Nanobody design against an Actinomycetota antibiotic biosynthesis monooxygenase

A surface that mixes greasy side chains, charges and exposed backbone is awkward to bind, because covering the nonpolar parts also strips water from polar groups that then need new partners. This site on antibiotic biosynthesis monooxygenase from an Actinomycetota bacterium poses that problem across strands, helices and loops. The binder is a 126-residue nanobody that approaches with its CDR3 loop, framework and CDR2.

Target sequence: MAYFVFVRFKVRPGTINSFLPELEKAAKSTRTEVGCLQYEYAIDAADENAVILFEKYVDLAAFEVHRSMDYLKSFRSAVSELFDGEPLIIRGAQ

Starting nanobody: QVQLVESGGGLVQPGGSLRLSCAASGSISSPTIRGWYRQAPGKQRELVAHILSPDSIYYADSVKGRFTISRDNAKNTVYLQMNSLKPEDTAVYYCNEERVRLIGNLIISTWGDESWGQGTQVTVSS

Here is the predicted structure of the unmutated complex.
Amino acid sequence: MAYFVFVRFKVRPGTINSFLPELEKAAKSTRTEVGCLQYEYAIDAADENAVILFEKYVDLAAFEVHRSMDYLKSFRSAVSELFDGEPLIIRGAQ
Amino acid sequence: QVQLVESGGGLVQPGGSLRLSCAASGSISSPTIRGWYRQAPGKQRELVAHILSPDSIYYADSVKGRFTISRDNAKNTVYLQMNSLKPEDTAVYYCNEERVRLIGNLIISTWGDESWGQGTQVTVSS
């Protein structure tokens, strides 16, 4: 069953231009994963310091492979100081 | 803050069995997903099994039918019974705990809700 993931990042004012390039780096790598079906993000229409991300994987195992990738550890390390609170993650299967 | 302590790793011959344990210390008032991951040299870490409840258990295809995950909520401990072990099962096994909230079938968490153990070595060798 397909596995869906929604993430909302909230970053400190003045840091979004440092955050977005790192997210795009992670997104490019994620889209090469055979199990990744969608990986799309946008700035929240109601909050210029928030970024919403939608992810879709073939199944839970594919999502867990994604979560284990070194480039995600690199992404987390690069952006952890930019957050205004921990990212919100909502996920589930159909 | 939750601390996770793995035990039960070791050296075993092919076809043998081991039982891993992961005890969690610290109070948690929310539901948790407890899991076992493994990482062999030169390979990515992979999910082996995880459990939310007796009715919500996942096994990787490579271990299905051989490994059994269970949890004892009173002892705050999760177990991985590993039977019919193969050399390919050789890895460092890590336990993981993720605090979650549930809304219907949806899992809600943050990055700060995960805790990892230090790992325990399992070696399957003739």

All structures and binding outcomes here are computed, not measured. Each variant is built on and compared with the parent sequence, meaning the best design up to that point.

For binding to the target, L106W is predicted to be beneficial. In CDR3, Leu106 reaches only target Ile90, whereas tryptophan spreads over Phe4, Phe6, Ile90, Arg91 and Gly92. Binder Gln44 also gains a hydrogen bond to target Ser68. The wider coverage appears to outweigh the losses elsewhere, which include the salt bridge from binder Glu98 to target Arg67. This variant becomes the parent sequence.

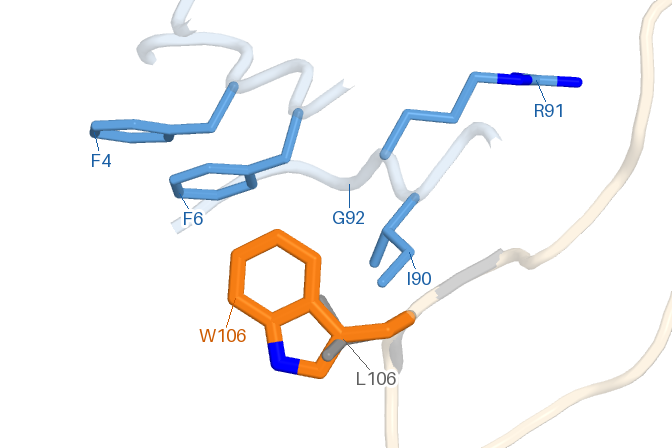
L106W, with the old side chain in gray, the new one in orange, and target Phe4, Phe6, Ile90, Arg91 and Gly92 in blue. In every panel, a dashed line is a polar contact in that particular model; the description keeps to bonds found in a majority of the models.

Following G112N, predicted binding is essentially unaltered. Glycine only grazes target Glu86, while asparagine rests against it and forms a hydrogen bond. That bond may do little more than replace one to water, and the mutation is not kept.

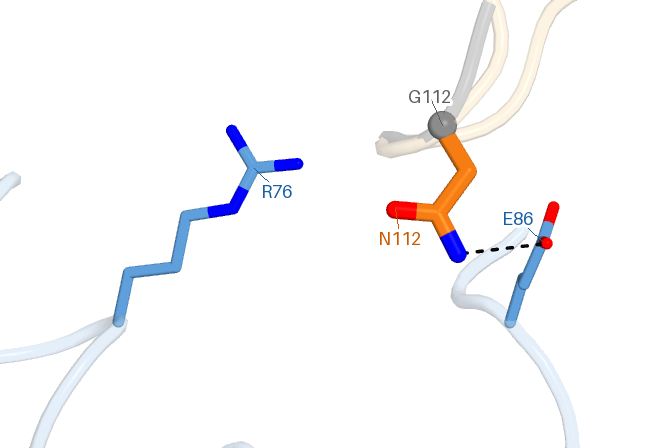
G112N beside target Arg76 and Glu86.

The variant with W106Y, S109W, T110F and G112H is expected to bind far less avidly than the parent sequence. Tyr106 holds none of the tryptophan's contacts, and binder Glu98 and Ile107 both let go of target Arg91. New contacts, including binder Trp109 with target Ile89 and Arg91, do not compensate. The added bulk may displace the loop, though no single mutation can be blamed.

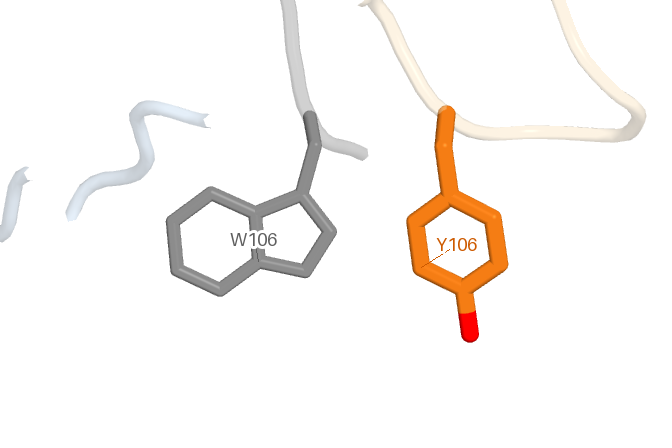
W106Y, with the old binder laid onto the new pose and no target residue near enough to draw.

For binding, the combination of E98S, I107W and W111Y is predicted to be severely detrimental. No reliable complex emerges, so only the old contacts offer clues. In the parent sequence, Glu98 and Ile107 hold target Arg91, and Trp111 nestles among target Phe9, Phe75, Arg76, Phe83, Pro87 and Ile89. Losing the charge or shrinking that ring could each be costly.

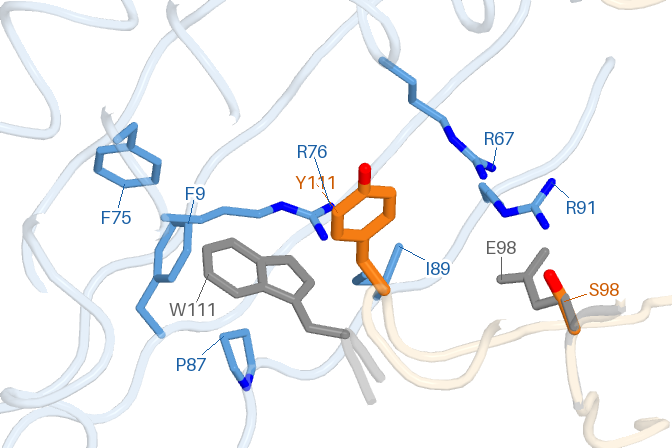
W111Y and E98S laid onto the earlier pose, with target Phe9, Arg67, Phe75, Arg76, Pro87, Ile89 and Arg91.

Following P31L, S56R and V100I, one in each CDR, modelled binding is enhanced. None of these positions makes lasting contact with the target before or after. Binder Glu98 regains its salt bridge to target Arg67, but the contacts do not show how the mutations would cause this. All three are carried forward.

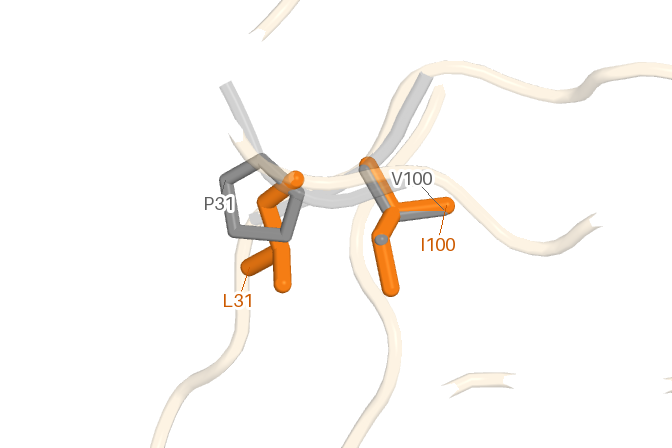
P31L and V100I, with no target residue near enough to draw.

The variant with L52I, I103A, N105D and E114I is predicted to bind more avidly than the parent sequence, and replaces it. Binder positions 52 and 103 stay clear of the target, 105 still brushes target Arg91, and 114 goes from skimming target Arg67 and Arg76 to skimming only Arg67. Binder Ile108 loses contact with target Ile90. These changes do not explain the gain.

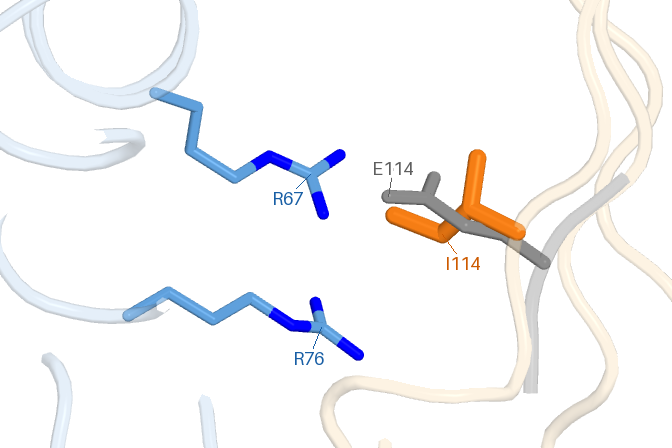
E114I near target Arg67 and Arg76.

For binding, Y58F, D105E and S109D together are computed to be detrimental. Phe58 in CDR2 retains the contact with target Leu60, and Glu105 loses a faint one with target Arg91. Asp109 keeps the backbone hydrogen bond to target Ile89 and adds salt bridges to Arg67 and Arg91. Since binder Glu98 already pairs with both arginines, a second carboxylate may not repay the cost of shedding its water.

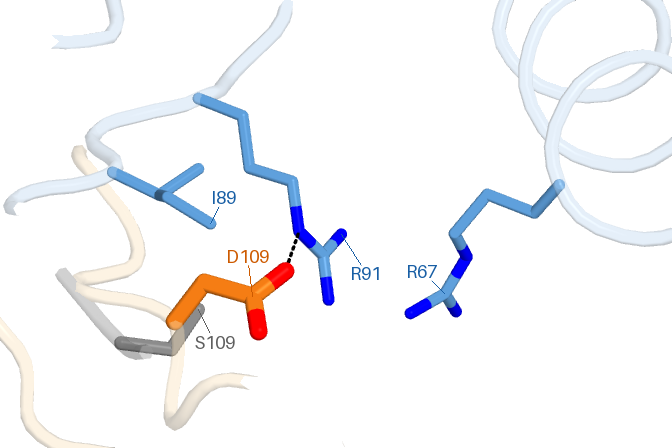
S109D with target Arg67, Ile89 and Arg91.

Following S109G, predicted binding is about the same. The hydrogen bond to target Ile89 runs from backbone to backbone and survives, suggesting that the serine side chain adds little. The parent sequence keeps Ser109.

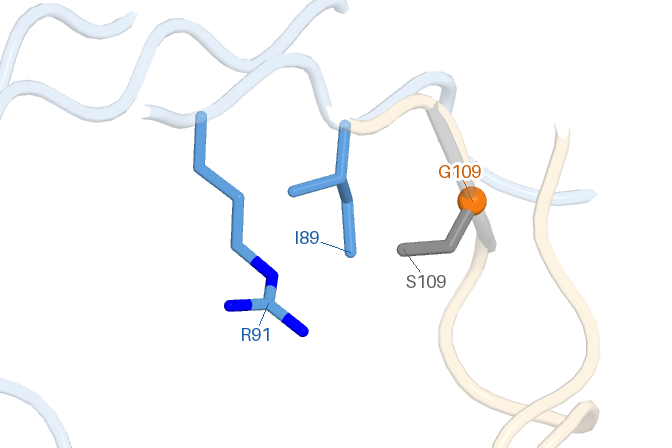
S109G beside target Ile89 and Arg91.

The variant with Y58G, S109T, T110E and G112S is expected to bind less avidly than the parent sequence. Gly58 has no ring to cover target Leu60. Glu110 gives up the threonine's hydrogen bonds to target Glu86 and the Pro87 backbone, and sets one acid against another. Thr109 and Ser112 preserve their backbone bonds, so positions 58 and 110 are the likelier causes.

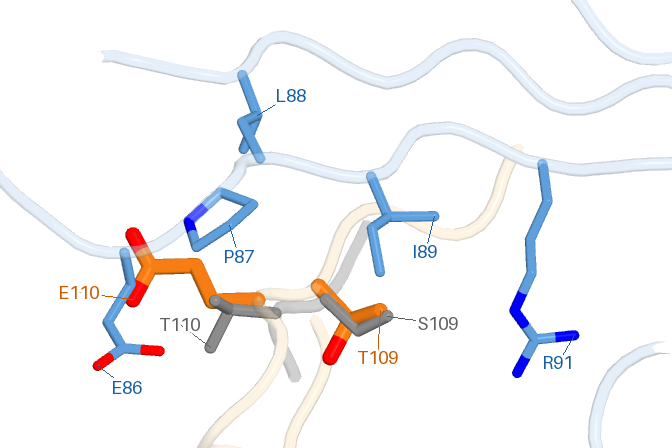
S109T and T110E with target Glu86, Pro87, Leu88, Ile89 and Arg91.

For binding, the set E98D, I107A, S109G and W111D is predicted to be highly detrimental, and the nanobody cannot be placed with confidence. Asp111 would put a charge into the largely hydrophobic pocket that tryptophan fills, while Asp98 and Ala107 would have less reach toward target Arg91. S109G is tolerated alone, which points to the other mutations.

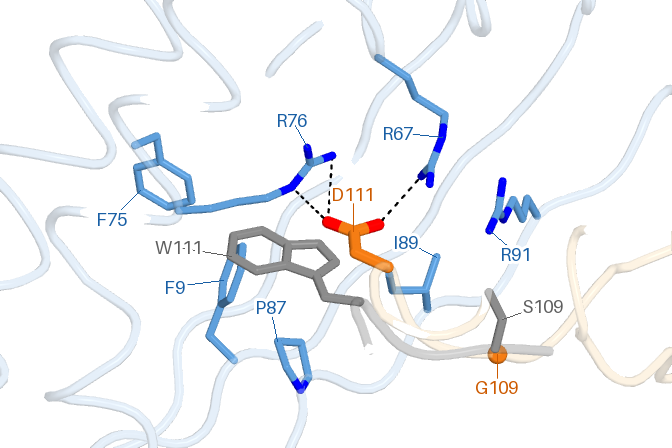
W111D and S109G with target Phe9, Arg67, Phe75, Arg76, Pro87, Ile89 and Arg91.

Following Y58W, I107Q, W111Q and G112D, modelled binding is greatly reduced, again without a trustworthy structure. Glutamine is probably a poor substitute for binder Trp111 among the target's phenylalanines, and Asp112 could repel target Glu86. The effects of the four mutations cannot be separated.

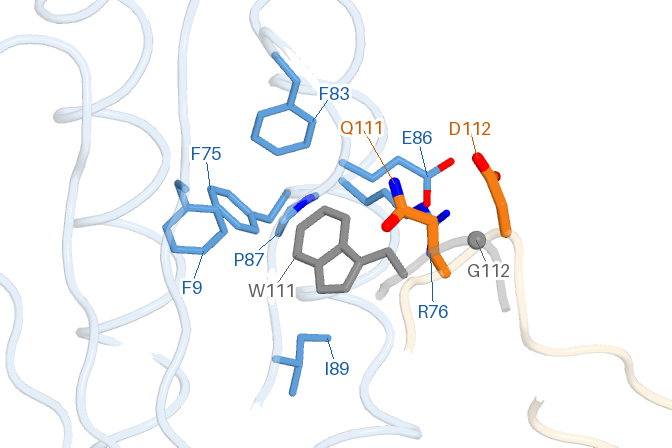
W111Q and G112D laid onto the earlier pose, with target Phe9, Phe75, Arg76, Phe83, Glu86, Pro87 and Ile89.

The variant with D105N, S109T and G112S is predicted to bind about as well as the parent sequence, and is not kept. Asn105 still brushes target Arg91, Thr109 adds contact with target Ile89, and Ser112 loses the backbone bond to target Glu86. Tolerance of S109T and G112S here strengthens the case against their earlier companions, Y58G and T110E.

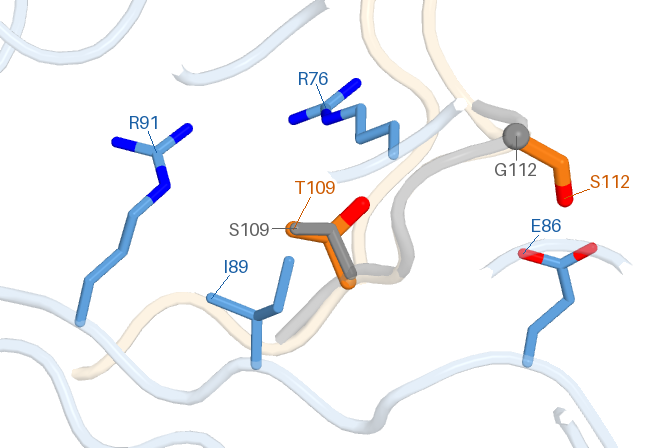
S109T and G112S with target Arg76, Glu86, Ile89 and Arg91.

For binding, L31I, T32S, W106L and I114Y together are computed to be detrimental. The two CDR1 positions remain off the interface, and Tyr114 gains a hydrogen bond to target Arg67. Leu106, however, keeps only target Ile90 and gives up Phe4, Arg91 and Gly92, while binder Gln44 loses its bond to target Ser68. This mirrors L106W, so the return to leucine is the probable cause.

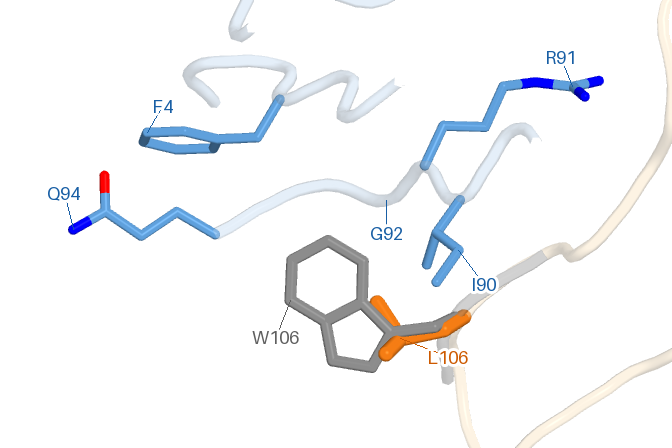
W106L with target Phe4, Ile90, Arg91, Gly92 and Gln94.

Following E98F, D105N and I114L, predicted binding is sharply reduced, and no dependable complex is found. Binder positions 105 and 114 are peripheral in the parent sequence, whereas Glu98 bridges target Arg67 and Arg91. The likeliest explanation is that phenylalanine leaves both positive charges without their partner.

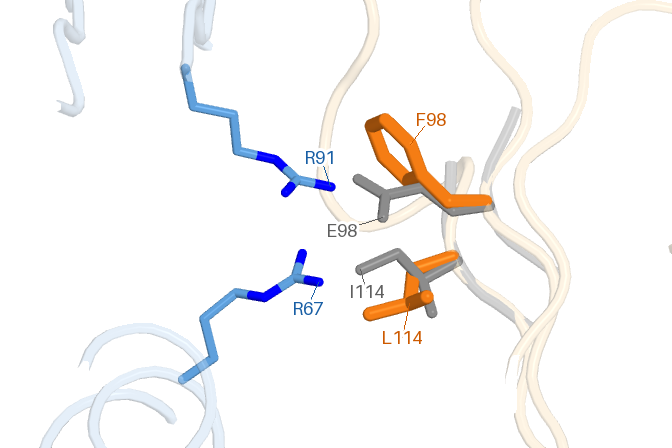
E98F and I114L laid onto the earlier pose, with target Arg67 and Arg91.

The S109P variant is expected to bind far less avidly than the parent sequence, and its placement is uncertain. Serine, glycine and threonine here all pair with the backbone of target Ile89. Proline has no amide hydrogen to donate and restricts the chain's shape, so it probably breaks that pairing.

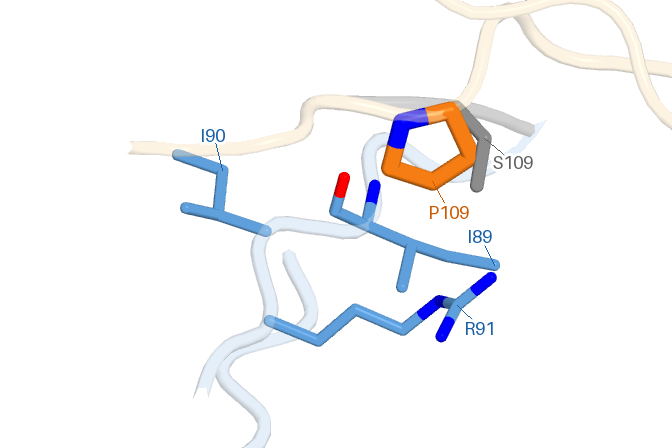
S109P laid onto the earlier pose, with target Ile89, Ile90 and Arg91.

For binding, W106G is predicted to be strongly detrimental. Coverage of target Phe4, Ile90, Arg91 and Gly92 dwindles to a glancing contact with Arg91, and binder Gln44 again loses its bond to target Ser68. As a lone mutation, this supports the tryptophan's role as an anchor.

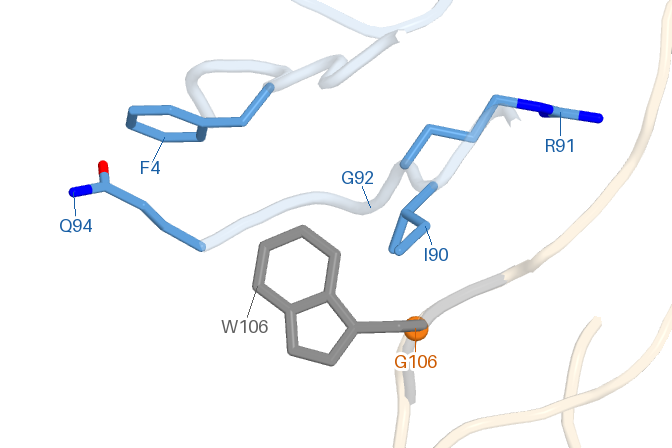
W106G with target Phe4, Ile90, Arg91, Gly92 and Gln94.

Following I114N, modelled binding is effectively unaltered. Both side chains only skim target Arg67, which may be why the change in polarity matters so little. The parent sequence stays as it is.

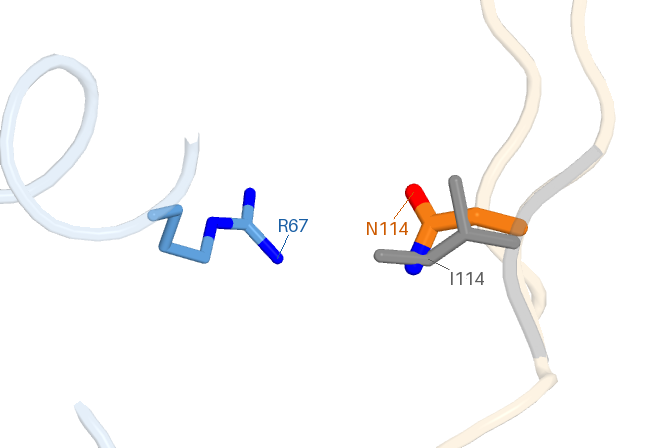
I114N near target Arg67.

The best design overall carries P31L, L52I, S56R, V100I, I103A, N105D, L106W and E114I. It is predicted to bind far better than the starting nanobody, with a confidently modelled interface.

Final nanobody: QVQLVESGGGLVQPGGSLRLSCAASGSISSLTIRGWYRQAPGKQRELVAHIISPDRIYYADSVKGRFTISRDNAKNTVYLQMNSLKPEDTAVYYCNEERIRLAGDWIISTWGDISWGQGTQVTVSS

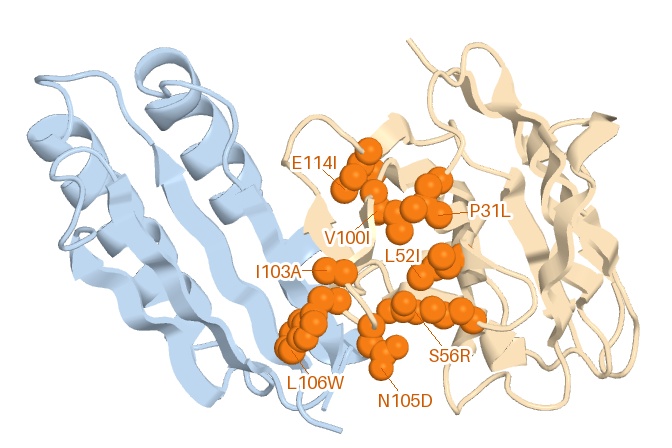
The whole final complex, with the target in pale blue, the binder in pale orange and side chains that differ from the start as orange spheres.

The predictions favor a CDR3 that pairs its backbone with a target strand and is anchored by two large aromatic side chains. Binder Trp106 covers the target patch around Phe4 and Ile90, where leucine does less well and glycine far less. Binder Trp111 fills the pocket lined by target Phe9, Phe75 and Phe83, and binder Glu98 supplies an acid for target Arg67 and Arg91. Every variant replacing Trp111 or Glu98 is predicted to bind far worse, although each carries other mutations too.

Between the anchors, binder Ile107 and Ser109 bond to the backbone of target Arg91 and Ile89, and position 109 accepts serine, glycine or threonine. Binder Thr110 offers target Glu86 a neutral hydrogen-bond partner. Outside CDR3, binder Tyr58 and Leu47 cover target Leu60, while binder Tyr37 and Gln44 bond to target Glu64 and Ser68, though the framework positions are untested. The predictions argue against proline at 109 and, less directly, against acids at 109 or 110, several bulky additions across 109 to 112, and removal of the ring at 58. Extra polar contacts at the rim are best not sought at the expense of an anchor.